# Side chains at the interface of a minibinder and a YcaO protein

The target was a YcaO domain-containing protein from Roseburia intestinalis.

Target sequence: MERNIEIIDKLHSYVWAKENEIVIKEYFVDNITFDNLRDCLIGNAKILEEDFEKQIYVVTVDSGINNMNGALIVIQRVDNNKLSLAGYAREGWINQHTAEKAILKIIEQIKSKYKECALL

Starting minibinder: SERERNILRAVAAMSDEERDRAADVLARANGADREDLRAVLDDAGRTGDPEAQRRVIALVELTEIELQ

Computed backbone of the complex, before any changes:
């Protein structure tokens, strides 16, 4: 069974990422709404797209370091208690884990507002 | 944002030759086909297609490329 099809398809509408270049993470969050998710993203990421039908945000997250690549993160509110994220970033010869770091940056912001937020 | 507007303004102002060079640079930086990138740049700059514009913004932001 393929999981996260919608966020991977959305990611591919922006970039030509290979399957092994995409970071997939799922998180439990106690009772999060689409609007509250948006509030967690504002200030820490730039929202490029809001898809209310699919409950998806597409964002870019800056590395915070000059001349270092940013990351593209697609976030879906699967239900009131589950977020799925697909992340992509260009890596050089040495993998800097840019997409994973960007996802953690978003999750840290969510954890600041939701005491129950855990990796699944 | 001001950066996003600057990106789109630069793409809209490009000549055909500038679009070819930008397509090559963006394709190399993003591991993509140059022809695919050229089509996206044409849609964003000439047609003004909002989806293509968002796509260009994402591609530029991911790679820190200057399109000037």

All structures and binding outcomes here were predicted by computer, from a model's assessment of the interface, and none was measured.

## Binder helices 3 and 4

In round 1, V40A made predicted binding much weaker than in the starting design. Binder Val40, in helix 3, had no consistent contact with the target, and the alanine variant could not be placed reliably. The contacts did not explain the loss, though a smaller side chain may have loosened the binder's own packing.

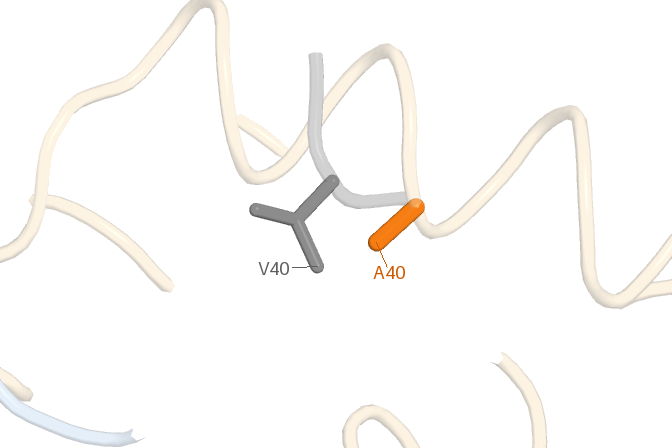
V40A is shown with the old side chain gray and the new one orange, and no target residue (blue in close-ups) is near enough to be drawn. Each close-up shows one of several predicted models, with close polar atoms joined by dashes; a bond that most other predictions lack is treated as absent in the text.

In round 2, the R54M/L59V edits severely compromised predicted affinity. On binder helix 4, Arg54 had rested against target Tyr14 and formed a salt bridge with target Glu49, while Leu59 lay against target Trp16. Methionine removed the charge and valine shortened the hydrophobic reach. Either could have left the variant without a clear binding mode.

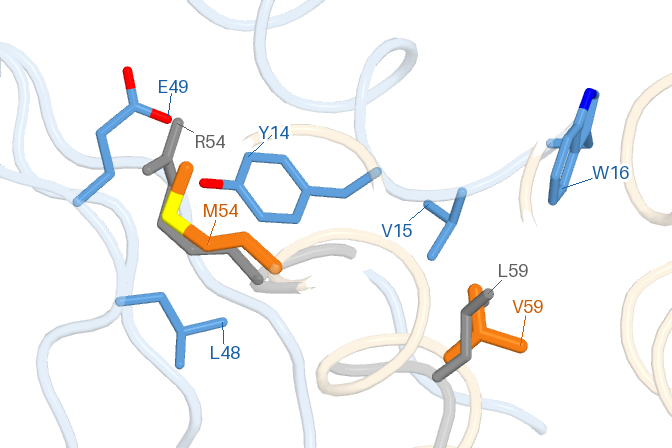
R54M/L59V is shown near target Tyr14, Trp16 and Glu49.

According to the round 3 prediction, L59M bound far worse than the working design, still the starting sequence. The model gave no dependable arrangement for the complex. Methionine is about as large as leucine but unbranched and more flexible, so the contact with target Trp16 probably depended on shape as well as hydrophobicity.

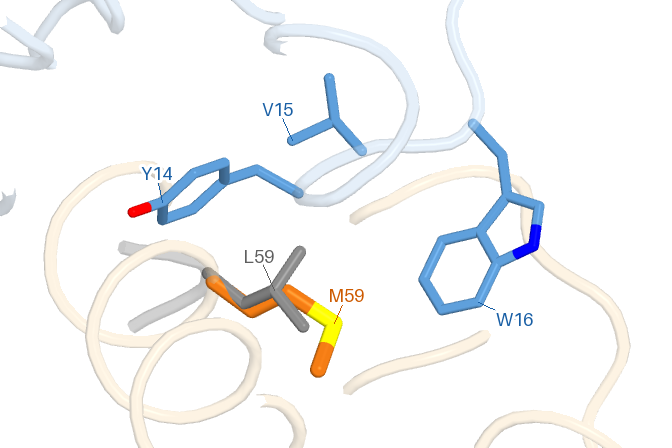
L59M is shown beside target Tyr14, Val15 and Trp16.

In round 4, L62F made modelled binding much weaker. Binder Leu62 had nestled against target Ala71, Leu72 and Tyr88, and with phenylalanine the binder's position became uncertain. This largely nonpolar patch may have had no room for a rigid ring.

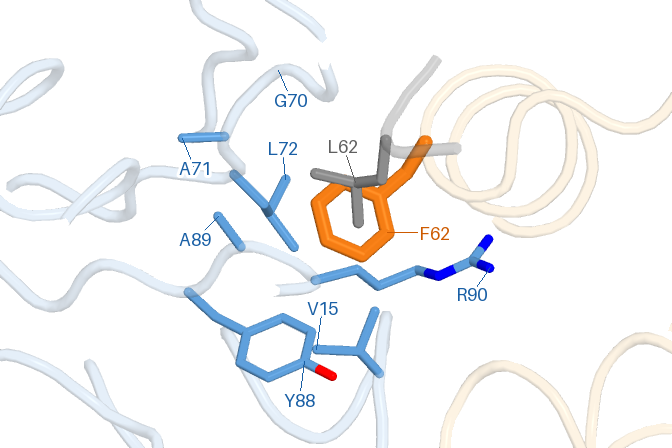
L62F is shown with target Ala71, Leu72, Tyr88 and their neighbors.

The R54G edit of round 5 sharply reduced computed affinity, and no convincing complex emerged. Glycine left no side chain to meet target Tyr14 or Glu49, and it also tends to destabilize helices. Replacing binder Arg54 could thus be costly even with Leu59 intact.

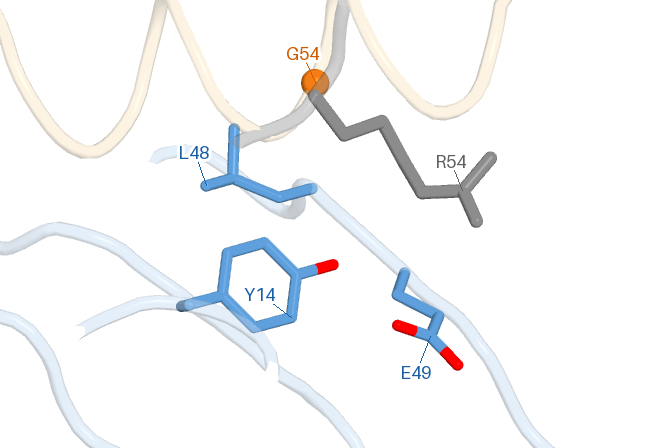
R54G is shown near target Tyr14, Leu48 and Glu49.

## Around target Arg90, Tyr14 and Leu48

In round 6, A29D/D36V was predicted to bind far worse than the working design. The backbone of binder Ala29, in helix 2, had hydrogen-bonded to target Arg90, and binder Asp36, in helix 3, had leaned on target Trp16. An acid near arginine and a nonpolar group near tryptophan looked chemically reasonable, yet the variant found no reliable fit. The effects of the two edits could not be separated.

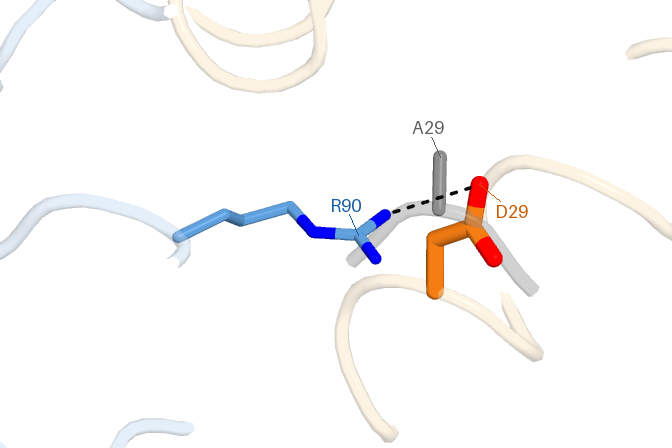
A29D is shown beside target Arg90.

In round 7, R55L made predicted binding much weaker. Binder Arg55 had hydrogen-bonded to the backbone of target Ser13 and Tyr14 while lying against both and against Trp16. Leucine's side chain cannot donate hydrogen bonds, a plausible reason why its complex was poorly defined.

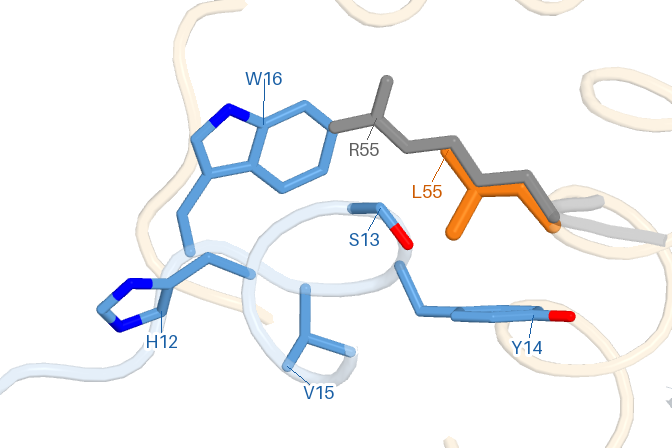
R55L is overlaid on the earlier design's pose, with target His12 through Trp16.

In round 8, the E4I/L37V edits greatly boosted predicted affinity, and the variant became the working design. In binder helix 1, Glu4 had only grazed target Lys46 and Leu48, whereas Ile4 settled against Leu48, a nonpolar strand residue. Binder Val37 met target Trp16, as Leu37 had. The new hydrophobic contact was a likely contributor, but neither edit was tested alone.

Other contacts shifted too. Binder Arg54 exchanged its salt bridge with target Glu49 for a hydrogen bond to target Ser13. Binder Arg55 moved its hydrogen bonding from the backbone of target Ser13 and Tyr14 to that of His12, and the backbone of binder Ala29 gained a bond to target Asn69.

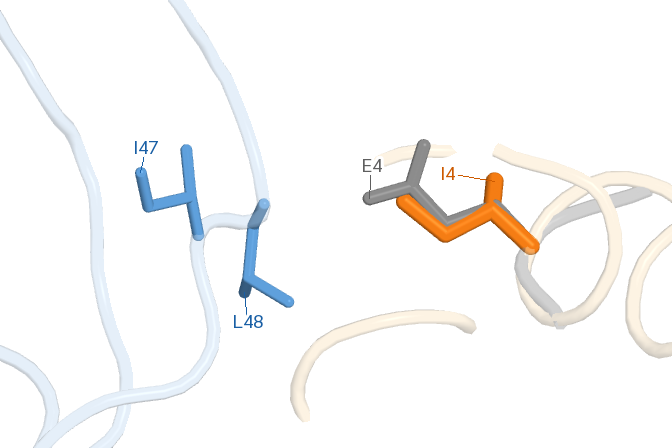
E4I is shown near target Ile47 and Leu48, with the old binder overlaid on the new pose.

According to the round 9 prediction, R54E bound far worse than the new working design. Binder Arg54 had lain against target Ser13 and Tyr14, hydrogen-bonding to the serine, and the glutamate variant had no trustworthy placement. Repulsion from target Glu49 was possible, but the loss of a long, positive hydrogen-bond donor would also fit the glycine and methionine results.

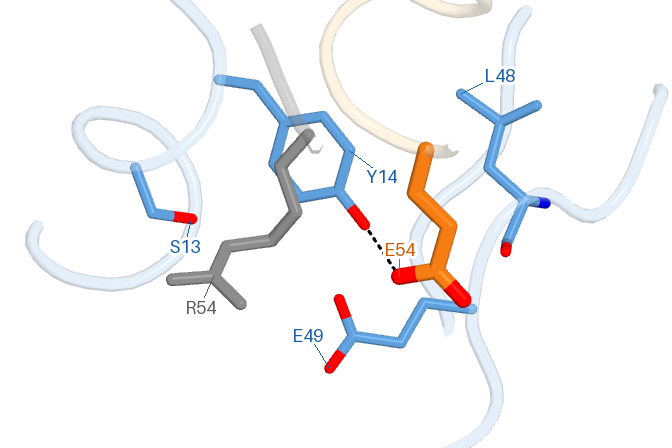
R54E is shown with target Ser13, Tyr14, Leu48 and Glu49.

## Binder helix 4 along the target's strands

In round 10, A58K made computed binding much weaker. The methyl group of binder Ala58 had sat against target Tyr14, and with lysine the model could not settle on a complex. The helix probably approached the target too closely here to admit a long, charged side chain.

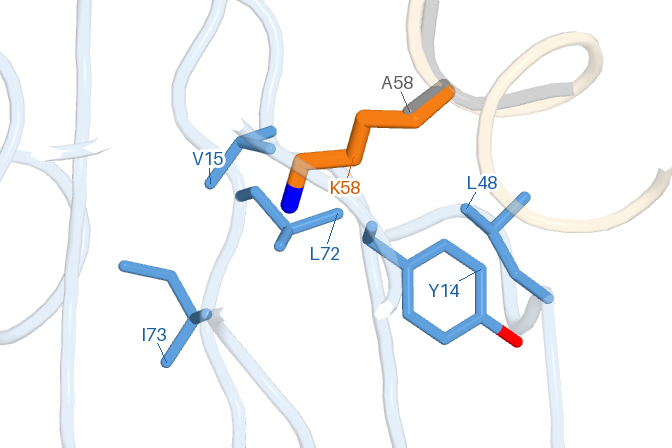
A58K is overlaid on the earlier design's pose, near target Tyr14, Leu48 and Leu72.

The E61D edit of round 11 severely compromised expected affinity. Binder Glu61 had formed a salt bridge with target Lys46 and rested on target Leu48. Aspartate kept the charge, yet the binding geometry became uncertain. Being one methylene shorter, it may have been unable to reach both partners.

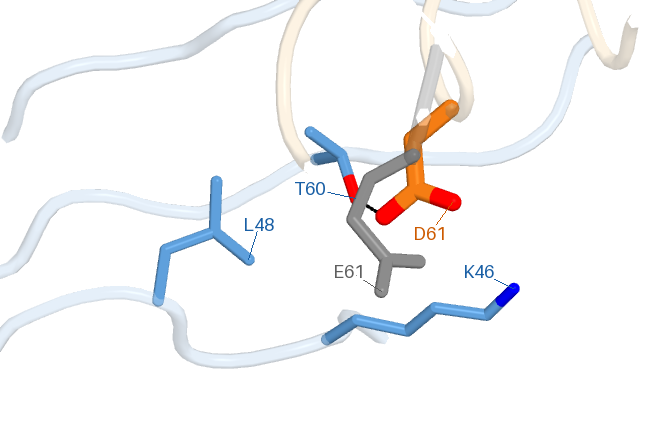
E61D is shown beside target Lys46, Leu48 and Thr60.

In round 12, E61T/L62T was modelled as binding far worse than the working design, with no dependable orientation. Binder Leu62 had been lying against target Thr60, Gly70, Ala71 and Leu72, with a hydrogen bond between its backbone and that of Gly70. Threonine offered less nonpolar surface there and, at binder position 61, no charge for target Lys46. Either change, or threonine's poor fit in helices, could have been responsible.

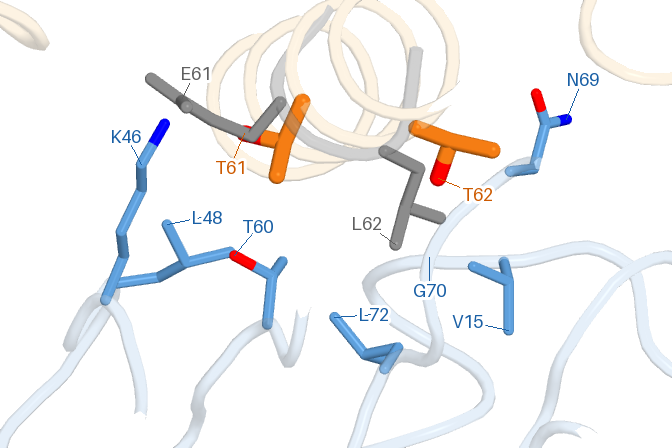
E61T/L62T is overlaid on the earlier design's pose, near target Lys46, Leu48, Thr60, Gly70 and Leu72.

## The target's Trp16 and Gly70 loops

In round 13, R28W/R55Y made predicted binding much weaker. Binder Arg28 had only brushed target Arg90, while binder Arg55 had bonded to the backbone of target His12 and lain across Tyr14 and Trp16. The variant could not be positioned reliably. As with R55L, losing a flexible, positive donor may have mattered, although the new tryptophan could also have interfered.

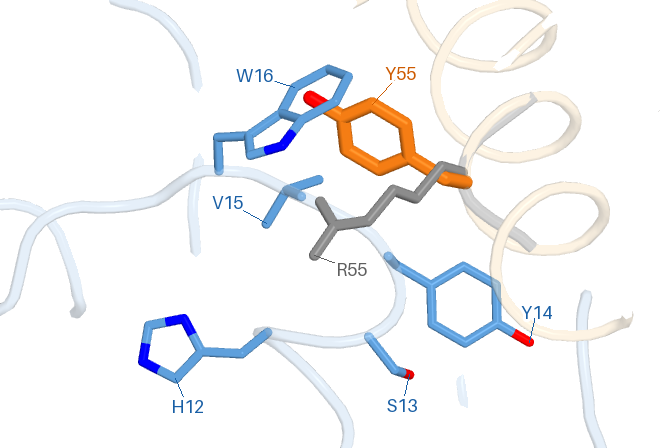
R55Y is overlaid on the earlier design's pose, with target His12 through Trp16.

The A32V edit of round 14 boosted predicted affinity and joined the working design. Ala32, in a binder loop, already touched target Trp16. Valine kept that contact, while binder Val37 lost its own. The two extra methyl groups probably covered the indole ring more fully.

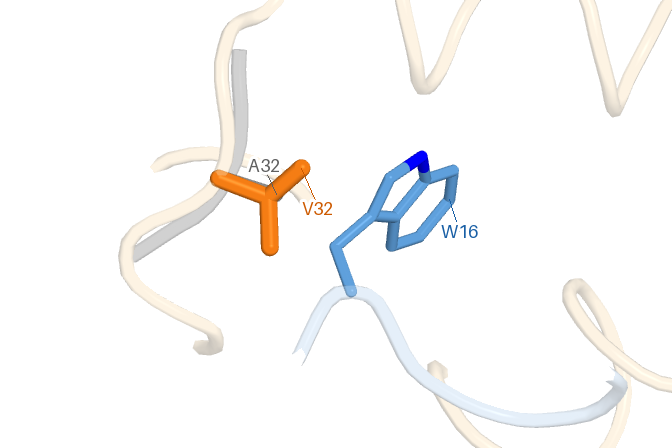
A32V is shown beside target Trp16.

According to the round 15 prediction, N30D/L62A bound far worse than the working design, and its interface was left undefined. Binder Asn30 had made only glancing contact with target Asn69 and Arg90, whereas binder Leu62 had covered the patch around target Ala71 and Leu72. Trimming the leucine seemed the likelier cause, but the added charge could not be excluded.

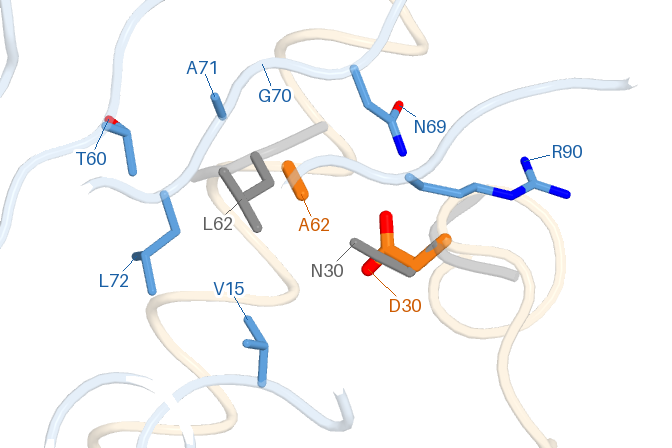
N30D/L62A is overlaid on the earlier design's pose, near target Asn69, Ala71, Leu72 and Arg90.

In round 16, L62W/E64N made modelled binding much weaker. Binder Glu64 had sat close to the like-charged target Asp62, so a neutral asparagine might have eased repulsion, but no credible complex resulted. Tryptophan in place of binder Leu62 may, like phenylalanine, have crowded target Ala71 and Leu72. The separate effect of E64N remained unknown.

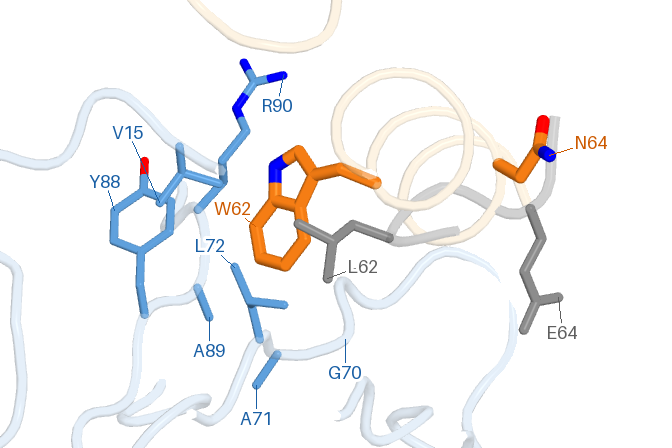
L62W/E64N is shown with target Gly70, Ala71, Leu72 and Tyr88.

The R55K edit of round 17 raised computed affinity and was carried forward. Like arginine, binder Lys55 lay against target Tyr14 and Trp16 and bonded to the backbone of target His12. It also added a hydrogen bond to the backbone of target Ser13. Unlike leucine or tyrosine, lysine kept a flexible chain with a positive tip, and its compact ammonium group may have suited the backbone carbonyls better than arginine's broad guanidinium.

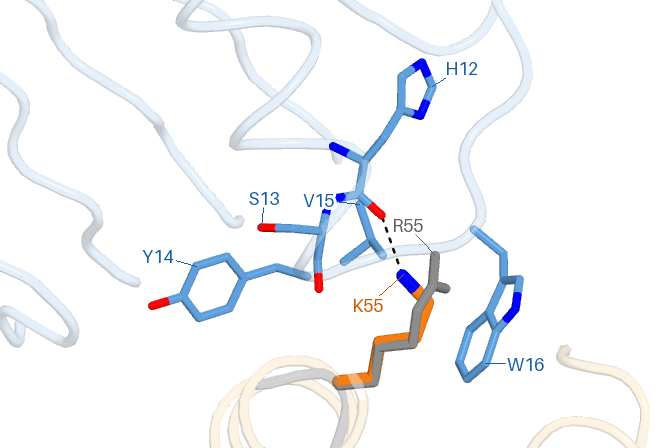
R55K is shown with target His12, Ser13, Tyr14 and Trp16.

In round 18, V32M was predicted to bind far worse than the working design, so valine stayed. Binder Met32 still touched target Trp16, but binder Asp36 no longer did. The backbones of binder Arg28 and Ala29 lost their hydrogen bonds to target Arg90, and that of binder Asn30 gained one. Taken with A32V, this suggested a size limit, beyond which a longer side chain displaced its neighbors.

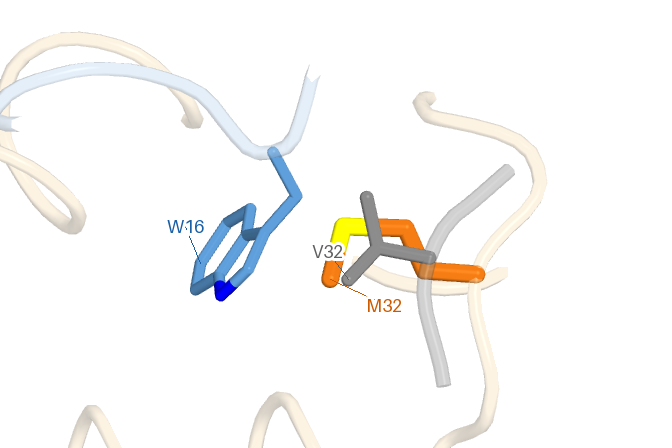
V32M is shown beside target Trp16.

## The whole interface

The best design carried E4I/A32V/L37V/R55K. It was predicted to bind far better than the starting design, through a confidently modelled interface.

Final minibinder: SERIRNILRAVAAMSDEERDRAADVLARANGVDREDVRAVLDDAGRTGDPEAQRKVIALVELTEIELQ

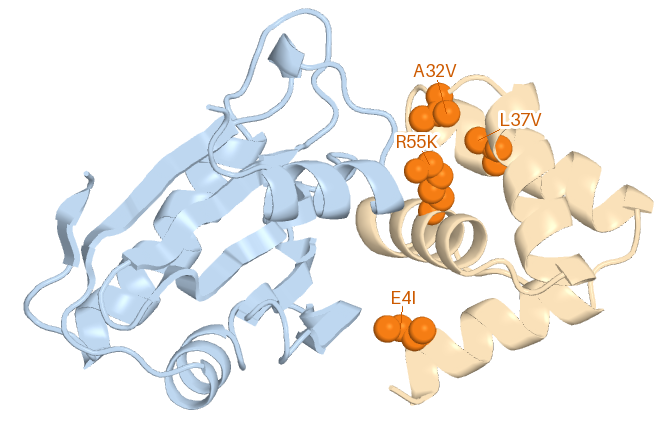
The final complex is shown with the target pale blue, the binder pale orange and the side chains changed by E4I/A32V/L37V/R55K as orange spheres.

The predictions favored closely fitted, mostly nonpolar cover for target Trp16, supplied by binder Val32, Asp36, Val40 and Leu59. Along target His12 to Tyr14, they favored long, positive hydrogen-bond donors on the binder, arginine at 54 and lysine at 55, beside a small alanine at 58.

On the target's strands, they favored binder Glu61 reaching target Lys46 and binder Leu62 fitting against target Ala71 and Leu72. Binder Ile4 and Ile57 gave target Leu48 nonpolar partners, although the gain with Ile4 was seen only together with Val37.

The changes to avoid, by these predictions, were removing the positive side chains at binder positions 54 and 55, shortening those at 40 and 61, and placing lysine at 58, methionine at 32 or 59, or an aromatic ring at 62. Smaller residues at 62 also fared badly, though only paired edits tested them. Even within one chemical class, side-chain length and shape could decide the predicted outcome.